# A nanobody against a Nostoc sugar ABC transporter permease

The surface covered by this nanobody was a largely helical patch, with a neighbouring strand and loops, on a sugar ABC transporter permease from Nostoc. The target sequence may represent only one domain of that protein. Every structure and binding effect described here was computed rather than measured.

Target sequence: MASTSNVQITIALQEPGLDDDELQDQTQRLLQQMLELDEVEDASLYREAEAPEGSKSLTGLAVGWLTTQVNAKNIKALMGFLGDRLGNKTIELEIESNGKKLKVKASSRQELEAAIEAAQKFVAG

Starting nanobody: QVQLQESGGGLVQPGGSLRLSCAASGSLSNADVFGWYRQPPGKQREWVATIRRSGTAFYADSVKGRFAISRDNAKNTVYLQMNDLKPEDTAVYYCNALKGDDFSWGQGTQVTVSS

Structure prediction before any mutation:
């Protein structure tokens, strides 16, 4: 059941050239960077039992996955932040709002900018 | 040149308490956020808690209600108060700081919870 004021976003980093330790380090860096933002209400790493299909697990945590809660009004700011940090990386996003889900994949800045526009329209609708 | 120095680890019985400290110096003074992470034996490093300069704090579900992160900005020090400790809390605890693009780790302090 969706919160009326917050949107849950799940982010998966996928970088084929990194081993699991390197990918987890980048995910932890992203977590700390997101938690610095006033626009982020909460964020955490995924645990294995709660991870989306296809995730890899190492020691009970889904590698390269994190989830965050943001107020719907801050979606543009968060997506801009992700574009600035992850523009050249392959990422998967799942956005849940009002009980509905939007899944997006992006592997370039142009694709991520398109995903940002789709997310804004999805949340607005 | 160590810029993040943890202290306060040790051996404690289940149900006990410990308080970790981490002093930041040099370029990591006035960090935007501090974090605590831990690495249990044979496992990957996992996030424990984060605190903004403002004092707003965030916690992993596994420690929520038992651990409290705080910071003293005048001393450039972050703390982790650990209460109701359990054997699964056994780990090397690492302090972490983010300031601008500088994302740095301390050397770690061992916490062992054993009956």
């Amino acid at each position: 059941m969706a919160s009326t004021s917050n949107v849950q976003i799940t982010i998966a980093l996928q970088e084929p050239g990194l081993d699991d330790d390197e990918l987890q380090d980048q995910t932890q860096r992203l977590l700390q960077q997101m938690l610095e933002l006033d626009e982020v209400e909460d964020a955490s790493l995924y645990r294995e039992a709660e991870a989306p299909e296809g995730s890899k697990s190492l020691t009970g945590l889904a590698v390269g996955w994190l989830t965050t809660q943001v107020n719907a009004k801050n979606i543009k700011a968060l997506m801009g932040f992700l574009g600035d940090r992850l523009g050249n990386k392959t990422i998967e996003l799942e956005i849940e709002s009002n009980g509905k889900k939007l899944k997006v994949k992006a592997s370039s800045r142009q694709e991520l900018e398109a995903a940002i526009e789709a997310a804004q329209k999805f949340v607005a609708g | 040149q160590v810029q993040l120095q943890e202290s306060g680890g040790g051996l404690v019985q289940p149900g006990g308490s410990l308080r970790l400290s981490c002093a930041a110096s040099g370029s990591l003074s006035n960090a935007d956020v501090f974090g605590w992470y831990r690495q249990p034996p044979g496992k990957q490093r996992e996030w424990v808690a984060t605190i903004r300069r403002s004092g707003t704090a965030f916690y992993a579900d596994s420690v929520k209600g038992r651990f409290a992160i705080s910071r003293d900005n005048a001393k450039n020090t972050v703390y982790l108060q650990m209460n109701d400790l359990k054997p699964e809390d056994t780990a090397v605890y690492y302090c972490n700081a983010l300031k601008g693009d500088d994302f740095s780790w301390g050397q770690g302090t061992q916490v062992t919870v054993s009956s």

Residues are numbered sequentially along each chain, not by an antibody scheme. The starting nanobody met the target through framework residues as well as its CDR1, CDR2 and CDR3 loops. Each trial made one change to the working design, meaning the best nanobody up to that point, and was compared with it.

## Trial 1: F103E

F103 in CDR3 lay against target R29 and Q32. As a variant of the working design, F103E was predicted to be a stronger binder, and it was kept. The glutamate formed a salt bridge with target R29, which probably suited that arginine better than an aromatic ring had. Other contacts shifted too: binder W47 gained a backbone hydrogen bond to target Q28, while binder R52 lost its salt bridge with target D38.

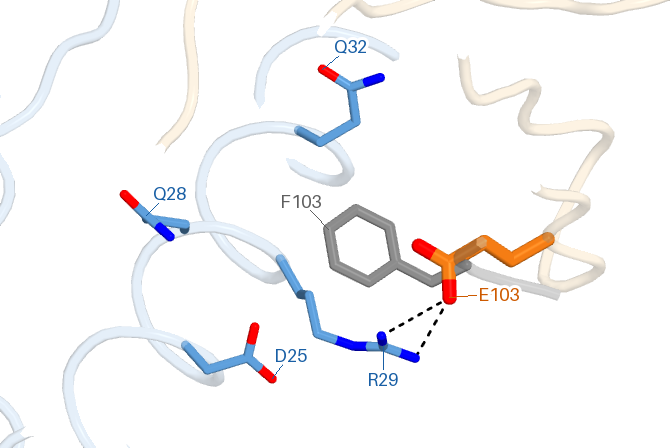
F103E is shown with the old side chain in gray, the new one in orange, and target D25, Q28, R29 and Q32 in blue. Throughout, dashed lines are the polar contacts of just the one model drawn; the description keeps to bonds found in a majority of the models.

## Trial 2: F34V

F34 in CDR1 only grazed target Q32. The prediction suggested that F34V might make the nanobody more potent at binding, and the change was carried forward. Valine made equally little contact, so the contacts did not explain the gain.

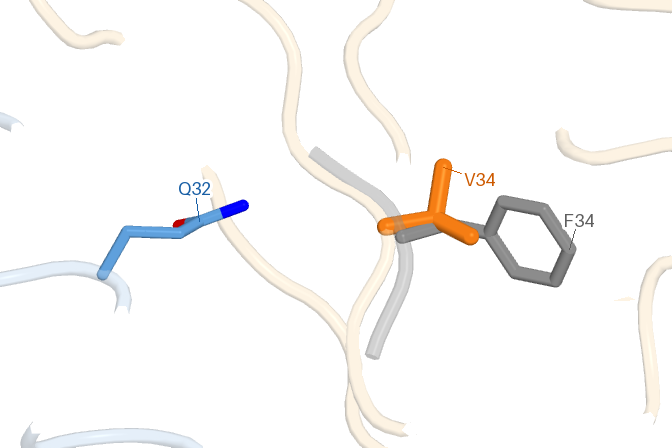
F34V is shown beside target Q32.

## Trial 3: R52K

R52 in CDR2 hydrogen-bonded to the backbone of target L35, L37 and V40. For R52K, the model expected binding to fall sharply, so arginine stayed. The variant could not be placed on the target with confidence. Lysine kept the positive charge, but its amine probably could not span those backbone carbonyls as arginine's broad guanidinium group did.

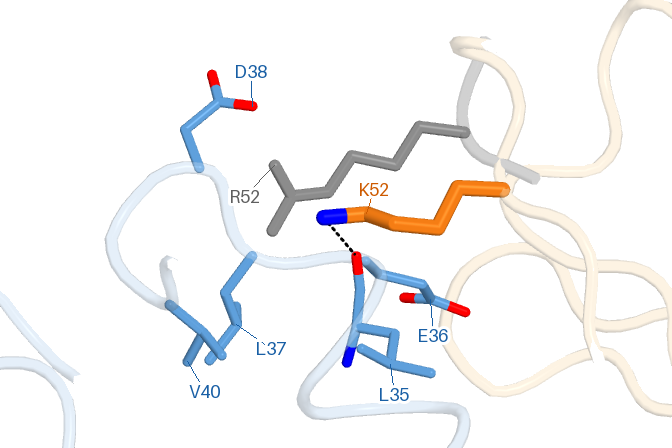
R52K is shown with target L35, E36, L37, D38 and V40.

## Trial 4: E103T

E103 in CDR3 held the salt bridge with target R29. E103T was predicted to be a much weaker binder than the working design and was discarded. No reliable binding arrangement emerged. Short and neutral, threonine probably offered neither the charge pairing of glutamate nor the broad packing surface of the original phenylalanine.

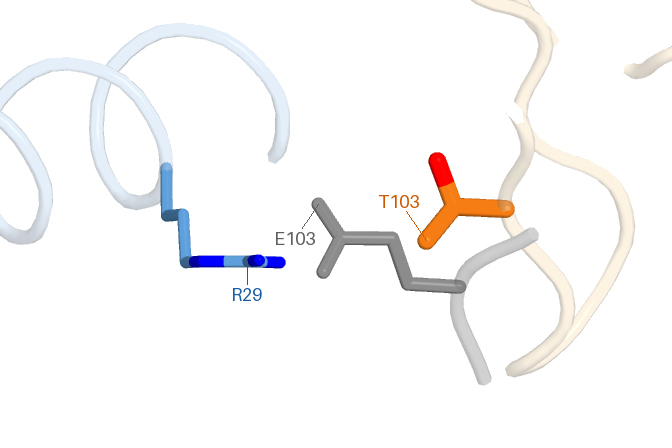
E103T is shown beside target R29.

## Trial 5: G100T

G100 in CDR3 made a backbone hydrogen bond to target E36. The calculation indicated that G100T might leave the nanobody far less potent at binding, and glycine was retained. The variant's position on the target was uncertain. Glycine allows backbone angles that a branched residue disfavors, so threonine may have distorted the loop.

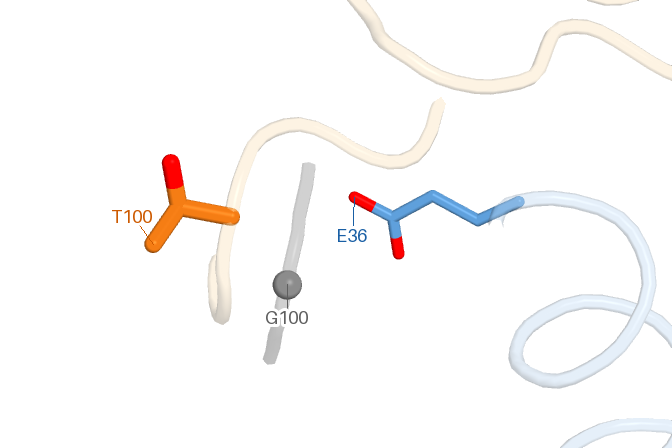
G100T is laid onto the earlier design's pose, beside target E36.

## Trial 6: V33Q

V33 in CDR1 rested against target Q32 and E36. For V33Q, the model expected a steep drop in binding, and the change was rejected. With no dependable complex to inspect, one plausible reading was that the longer, polar glutamine did not fit where a compact, nonpolar side chain had met the helix.

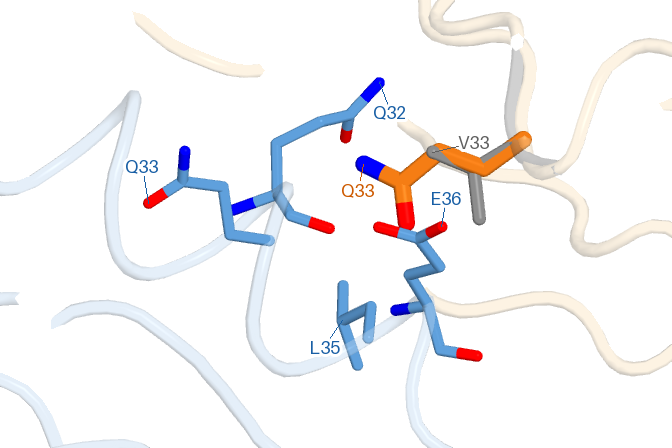
V33Q is laid onto the earlier design's pose, with target Q32, Q33, L35 and E36.

## Trial 7: L98H

L98 in CDR3 packed against target Q32 and Q33. As a variant of the working design, L98H was computed to be a far weaker binder and was set aside. Histidine instead touched target E36 and hydrogen-bonded to it. Binder N96 lost its hydrogen bond to target Q32, and binder D32 lost contact with target E36. The new bond apparently could not repay the loss of packing and hydrogen bonding around target Q32.

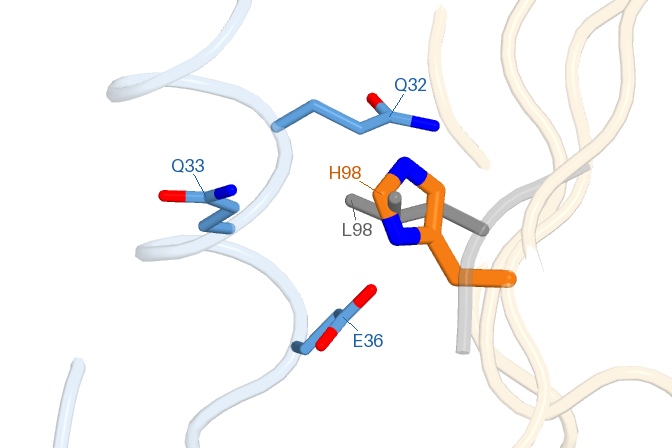
L98H is shown with target Q32, Q33 and E36.

## Trial 8: D101W

D101 in CDR3 formed a salt bridge with target R85, a hydrogen bond to target Q33 and a backbone hydrogen bond to target R29. Modelling suggested that D101W might render the nanobody much less potent at binding, so aspartate remained. The model found no convincing placement for the variant. Tryptophan removed the charge that complemented target R85, and its bulk may also have crowded this polar site.

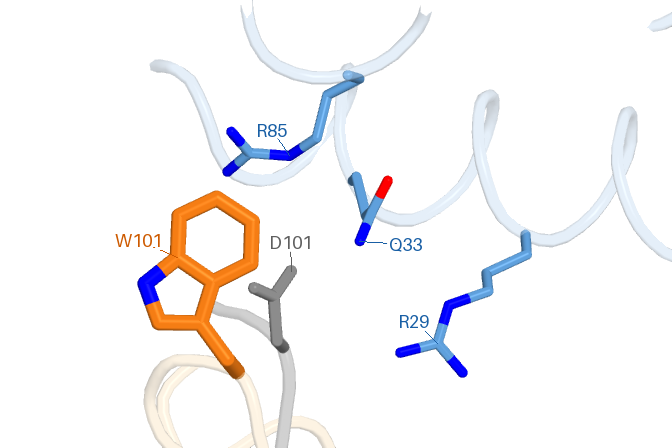
D101W is laid onto the earlier design's pose, with target R29, Q33 and R85.

## Trial 9: R52H

This change returned to binder R52 and its hydrogen bonds to the backbone of target L35, L37 and V40. For R52H, the model expected binding to fall a long way, and arginine again stayed. The predicted complex was unreliable. Histidine, shorter and mostly uncharged, probably could not reach and satisfy the same carbonyls.

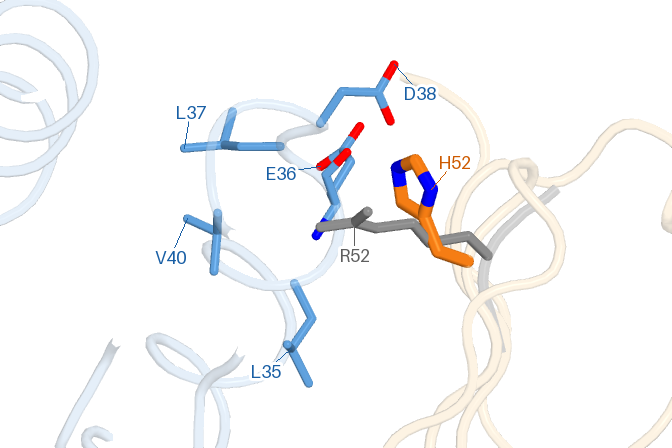
R52H is laid onto the earlier design's pose, with target L35, E36, L37, D38 and V40.

## Trial 10: N30D

N30 in CDR1 had no consistent contact with the target. N30D was predicted to be about as effective a binder as the working design and was not adopted. Aspartate found no regular partner either, which probably explained why the added charge mattered little.

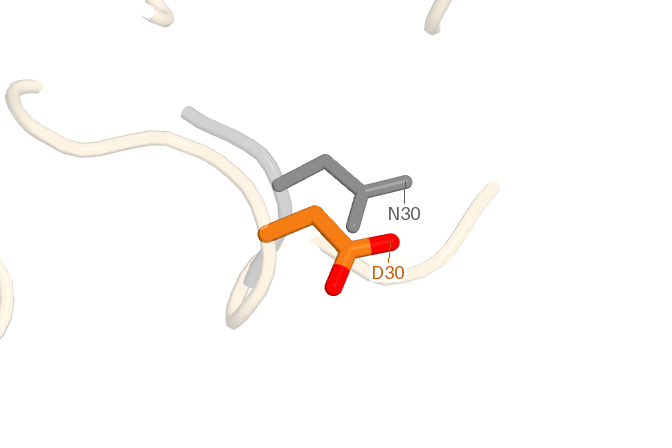
N30D is shown with no target residue close enough to draw.

## Trial 11: D32G

D32 in CDR1 lay against target E36, bringing like charges together. The prediction suggested that D32G might make the nanobody far more potent at binding, and it joined F103E/F34V in the working design. Glycine scarcely touched target E36. Binder G100 gained a backbone hydrogen bond to target Q33, while binder W47 stopped packing against target Q28. Removing the side chain probably relieved charge repulsion and may also have made room for the loops to settle against the helix.

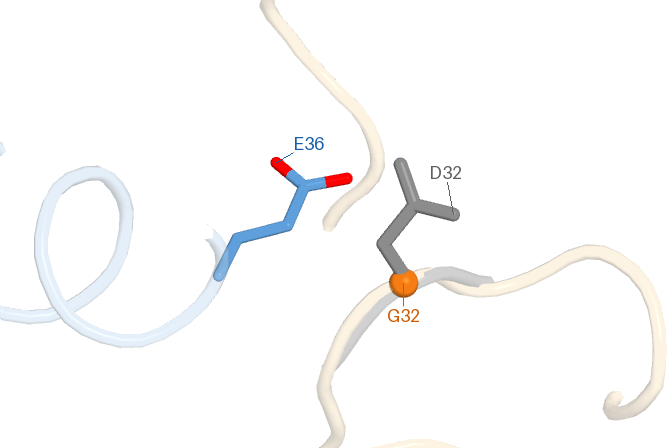
D32G is shown beside target E36.

## Trial 12: K99H

K99 in CDR3 made only marginal contact with target E36. For K99H, the model expected binding to hold roughly level, and lysine was left in place. Histidine formed a hydrogen bond to target E36, but any benefit may have been offset by the loss of a positive charge near that glutamate.

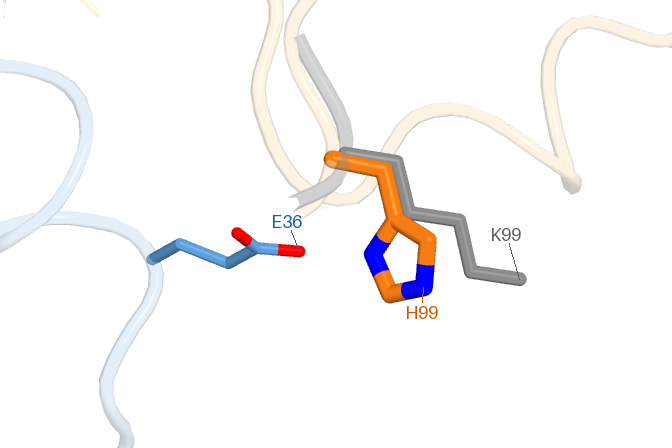
K99H is shown beside target E36.

## Trial 13: G55S

G55 in CDR2 did not steadily engage the target. As a variant of the working design, G55S was predicted to bind about equally well and was not carried forward. Serine also made no lasting contact, suggesting room for a small side chain but nothing for it to gain.

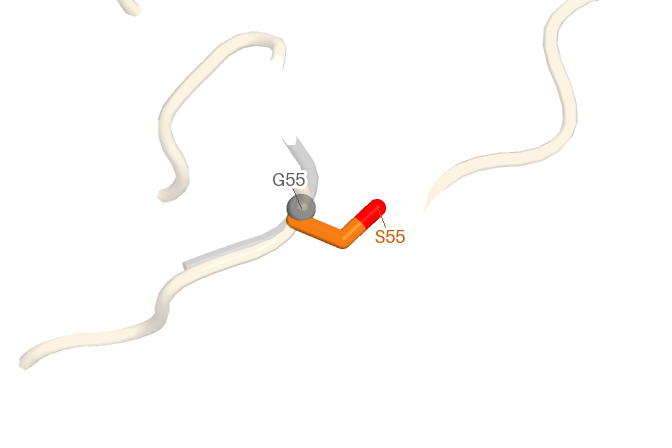
G55S is shown with no target residue near enough to include.

## Trial 14: V33S

Binder V33 still sat against target Q32 and E36. The calculation indicated that V33S might render the nanobody less potent at binding, so valine was kept. Serine hydrogen-bonded to target Q32, as did binder Y37. However, binder T50 lost both its hydrogen bond and its packing with that glutamine, and binder E46 lost a hydrogen bond to target T59. Together with V33Q, this suggested that compact, nonpolar packing served the position better than a polar group.

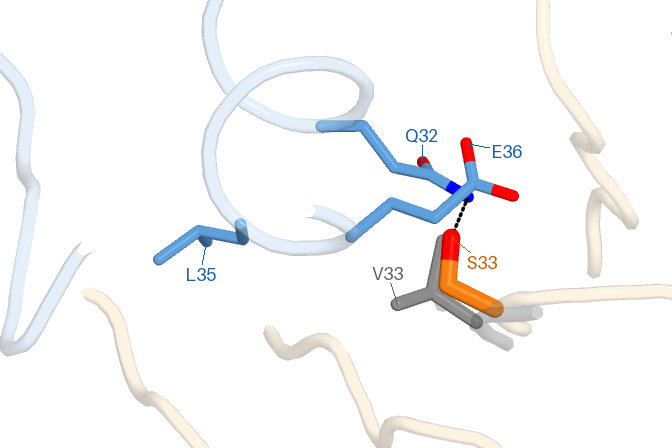
V33S is shown with target Q32, L35 and E36.

## Trial 15: G32L

G32 in CDR1 just brushed target E36. For G32L, the model expected binding to fall heavily, and glycine stayed. The variant had no trustworthy placement. Because leucine is uncharged, the result suggested that avoiding repulsion was not enough here and that the position also needed to stay small.

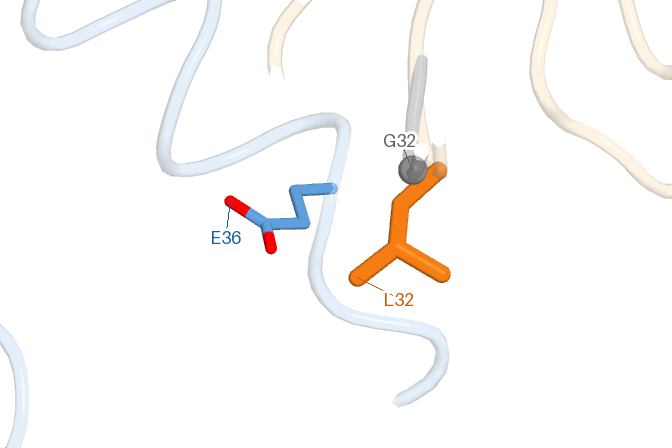
G32L is shown beside target E36.

## Trial 16: T50H

T50 in CDR2 hydrogen-bonded to target Q32 and nestled against target Q32 and L35. T50H was predicted to be a much weaker binder than the working design and was dropped. Its contacts could not be assigned with confidence. The histidine ring was probably too large for a site where threonine supplied both a hydroxyl and a methyl group in little space.

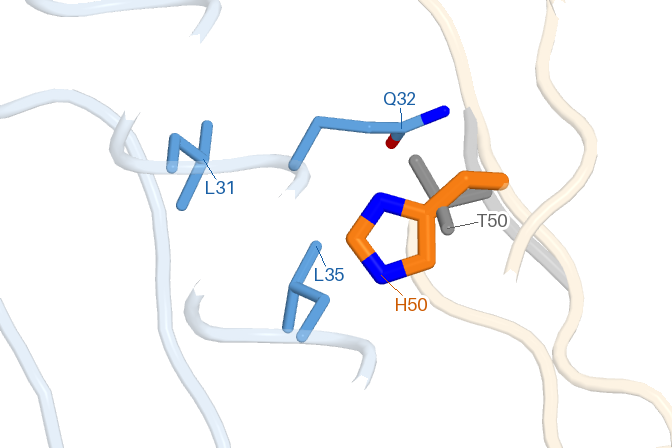
T50H is laid onto the earlier design's pose, with target L31, Q32 and L35.

## Trial 17: R52S

Binder R52 continued to hold the backbone of target L35, L37 and V40. Modelling suggested that R52S might leave the nanobody far less potent at binding, and it was rejected. Again, no credible complex emerged. Serine was presumably too short, and along with lysine and histidine it pointed to a need for both the reach and the hydrogen-bonding geometry of arginine.

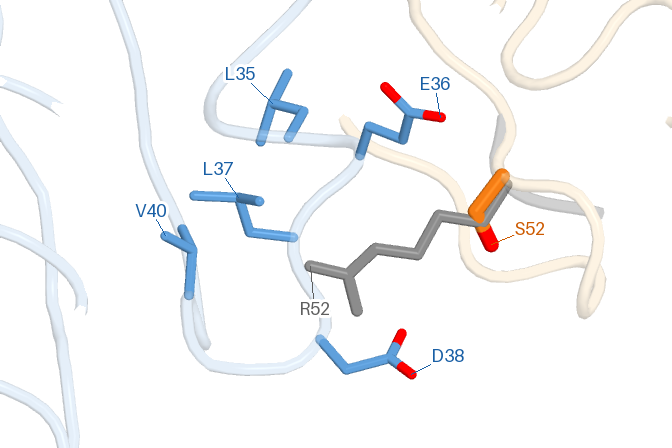
R52S is laid onto the earlier design's pose, with target L35, E36, L37, D38 and V40.

## Trial 18: A57T

A57 in CDR2 had no regular partner on the target. For A57T, the model expected binding to stay about the same, and the working design was unchanged. Threonine gained no stable contact, consistent with a position outside the binding surface.

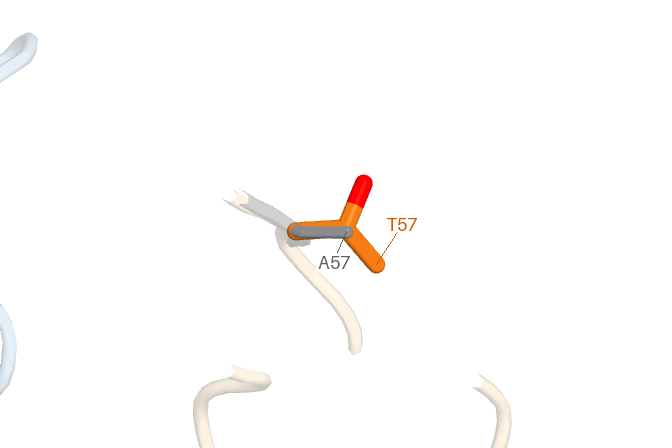
A57T is shown with no target residue within drawing range.

## The final design and what the target wanted

The best design overall was D32G/F34V/F103E. It was predicted to bind far better than the starting nanobody, and its interface was modelled with confidence.

Final nanobody: QVQLQESGGGLVQPGGSLRLSCAASGSLSNAGVVGWYRQPPGKQREWVATIRRSGTAFYADSVKGRFAISRDNAKNTVYLQMNDLKPEDTAVYYCNALKGDDESWGQGTQVTVSS

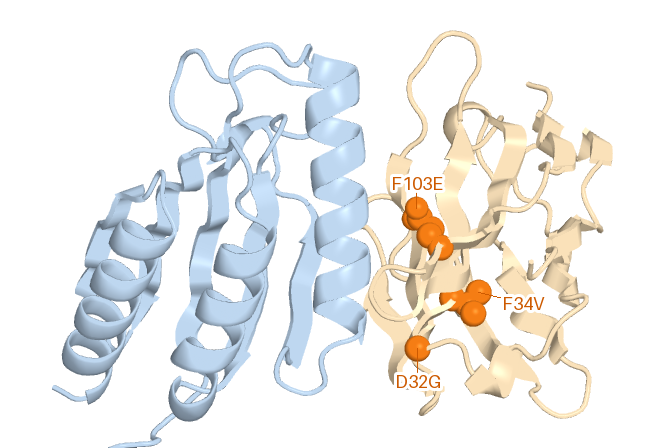
The whole final complex is shown with the target in pale blue, the binder in pale orange, and side chains that differ from the start as orange spheres.

The predictions favored acidic side chains at binder positions 101 and 103, facing target R85 and R29, and specifically arginine at binder position 52, holding the backbone at the end of the target helix. Around target Q32 they favored a close fit from the binder's nonpolar V33 and L98 and its small, hydrogen-bonding T50. Glycine was preferred at binder positions 32 and 100, both near target E36. Valine was preferred to phenylalanine at binder position 34, for reasons the contacts did not reveal.

The binder's aromatic W47 and F58 covered the patch around target L35, while its Q44, R45, E46 and N96 supplied hydrogen bonds. These positions carried part of the modelled interface but were never varied.

The predictions argued against negative charge or bulk at binder position 32, polar replacements at 33 and 98, large rings at 50 and 101, and threonine at 100 or 103. The changes tried at binder positions 30, 55, 57 and 99 made little difference. A new hydrogen bond did not by itself improve predicted binding, and it was disfavored where it came at the expense of existing contacts around target Q32.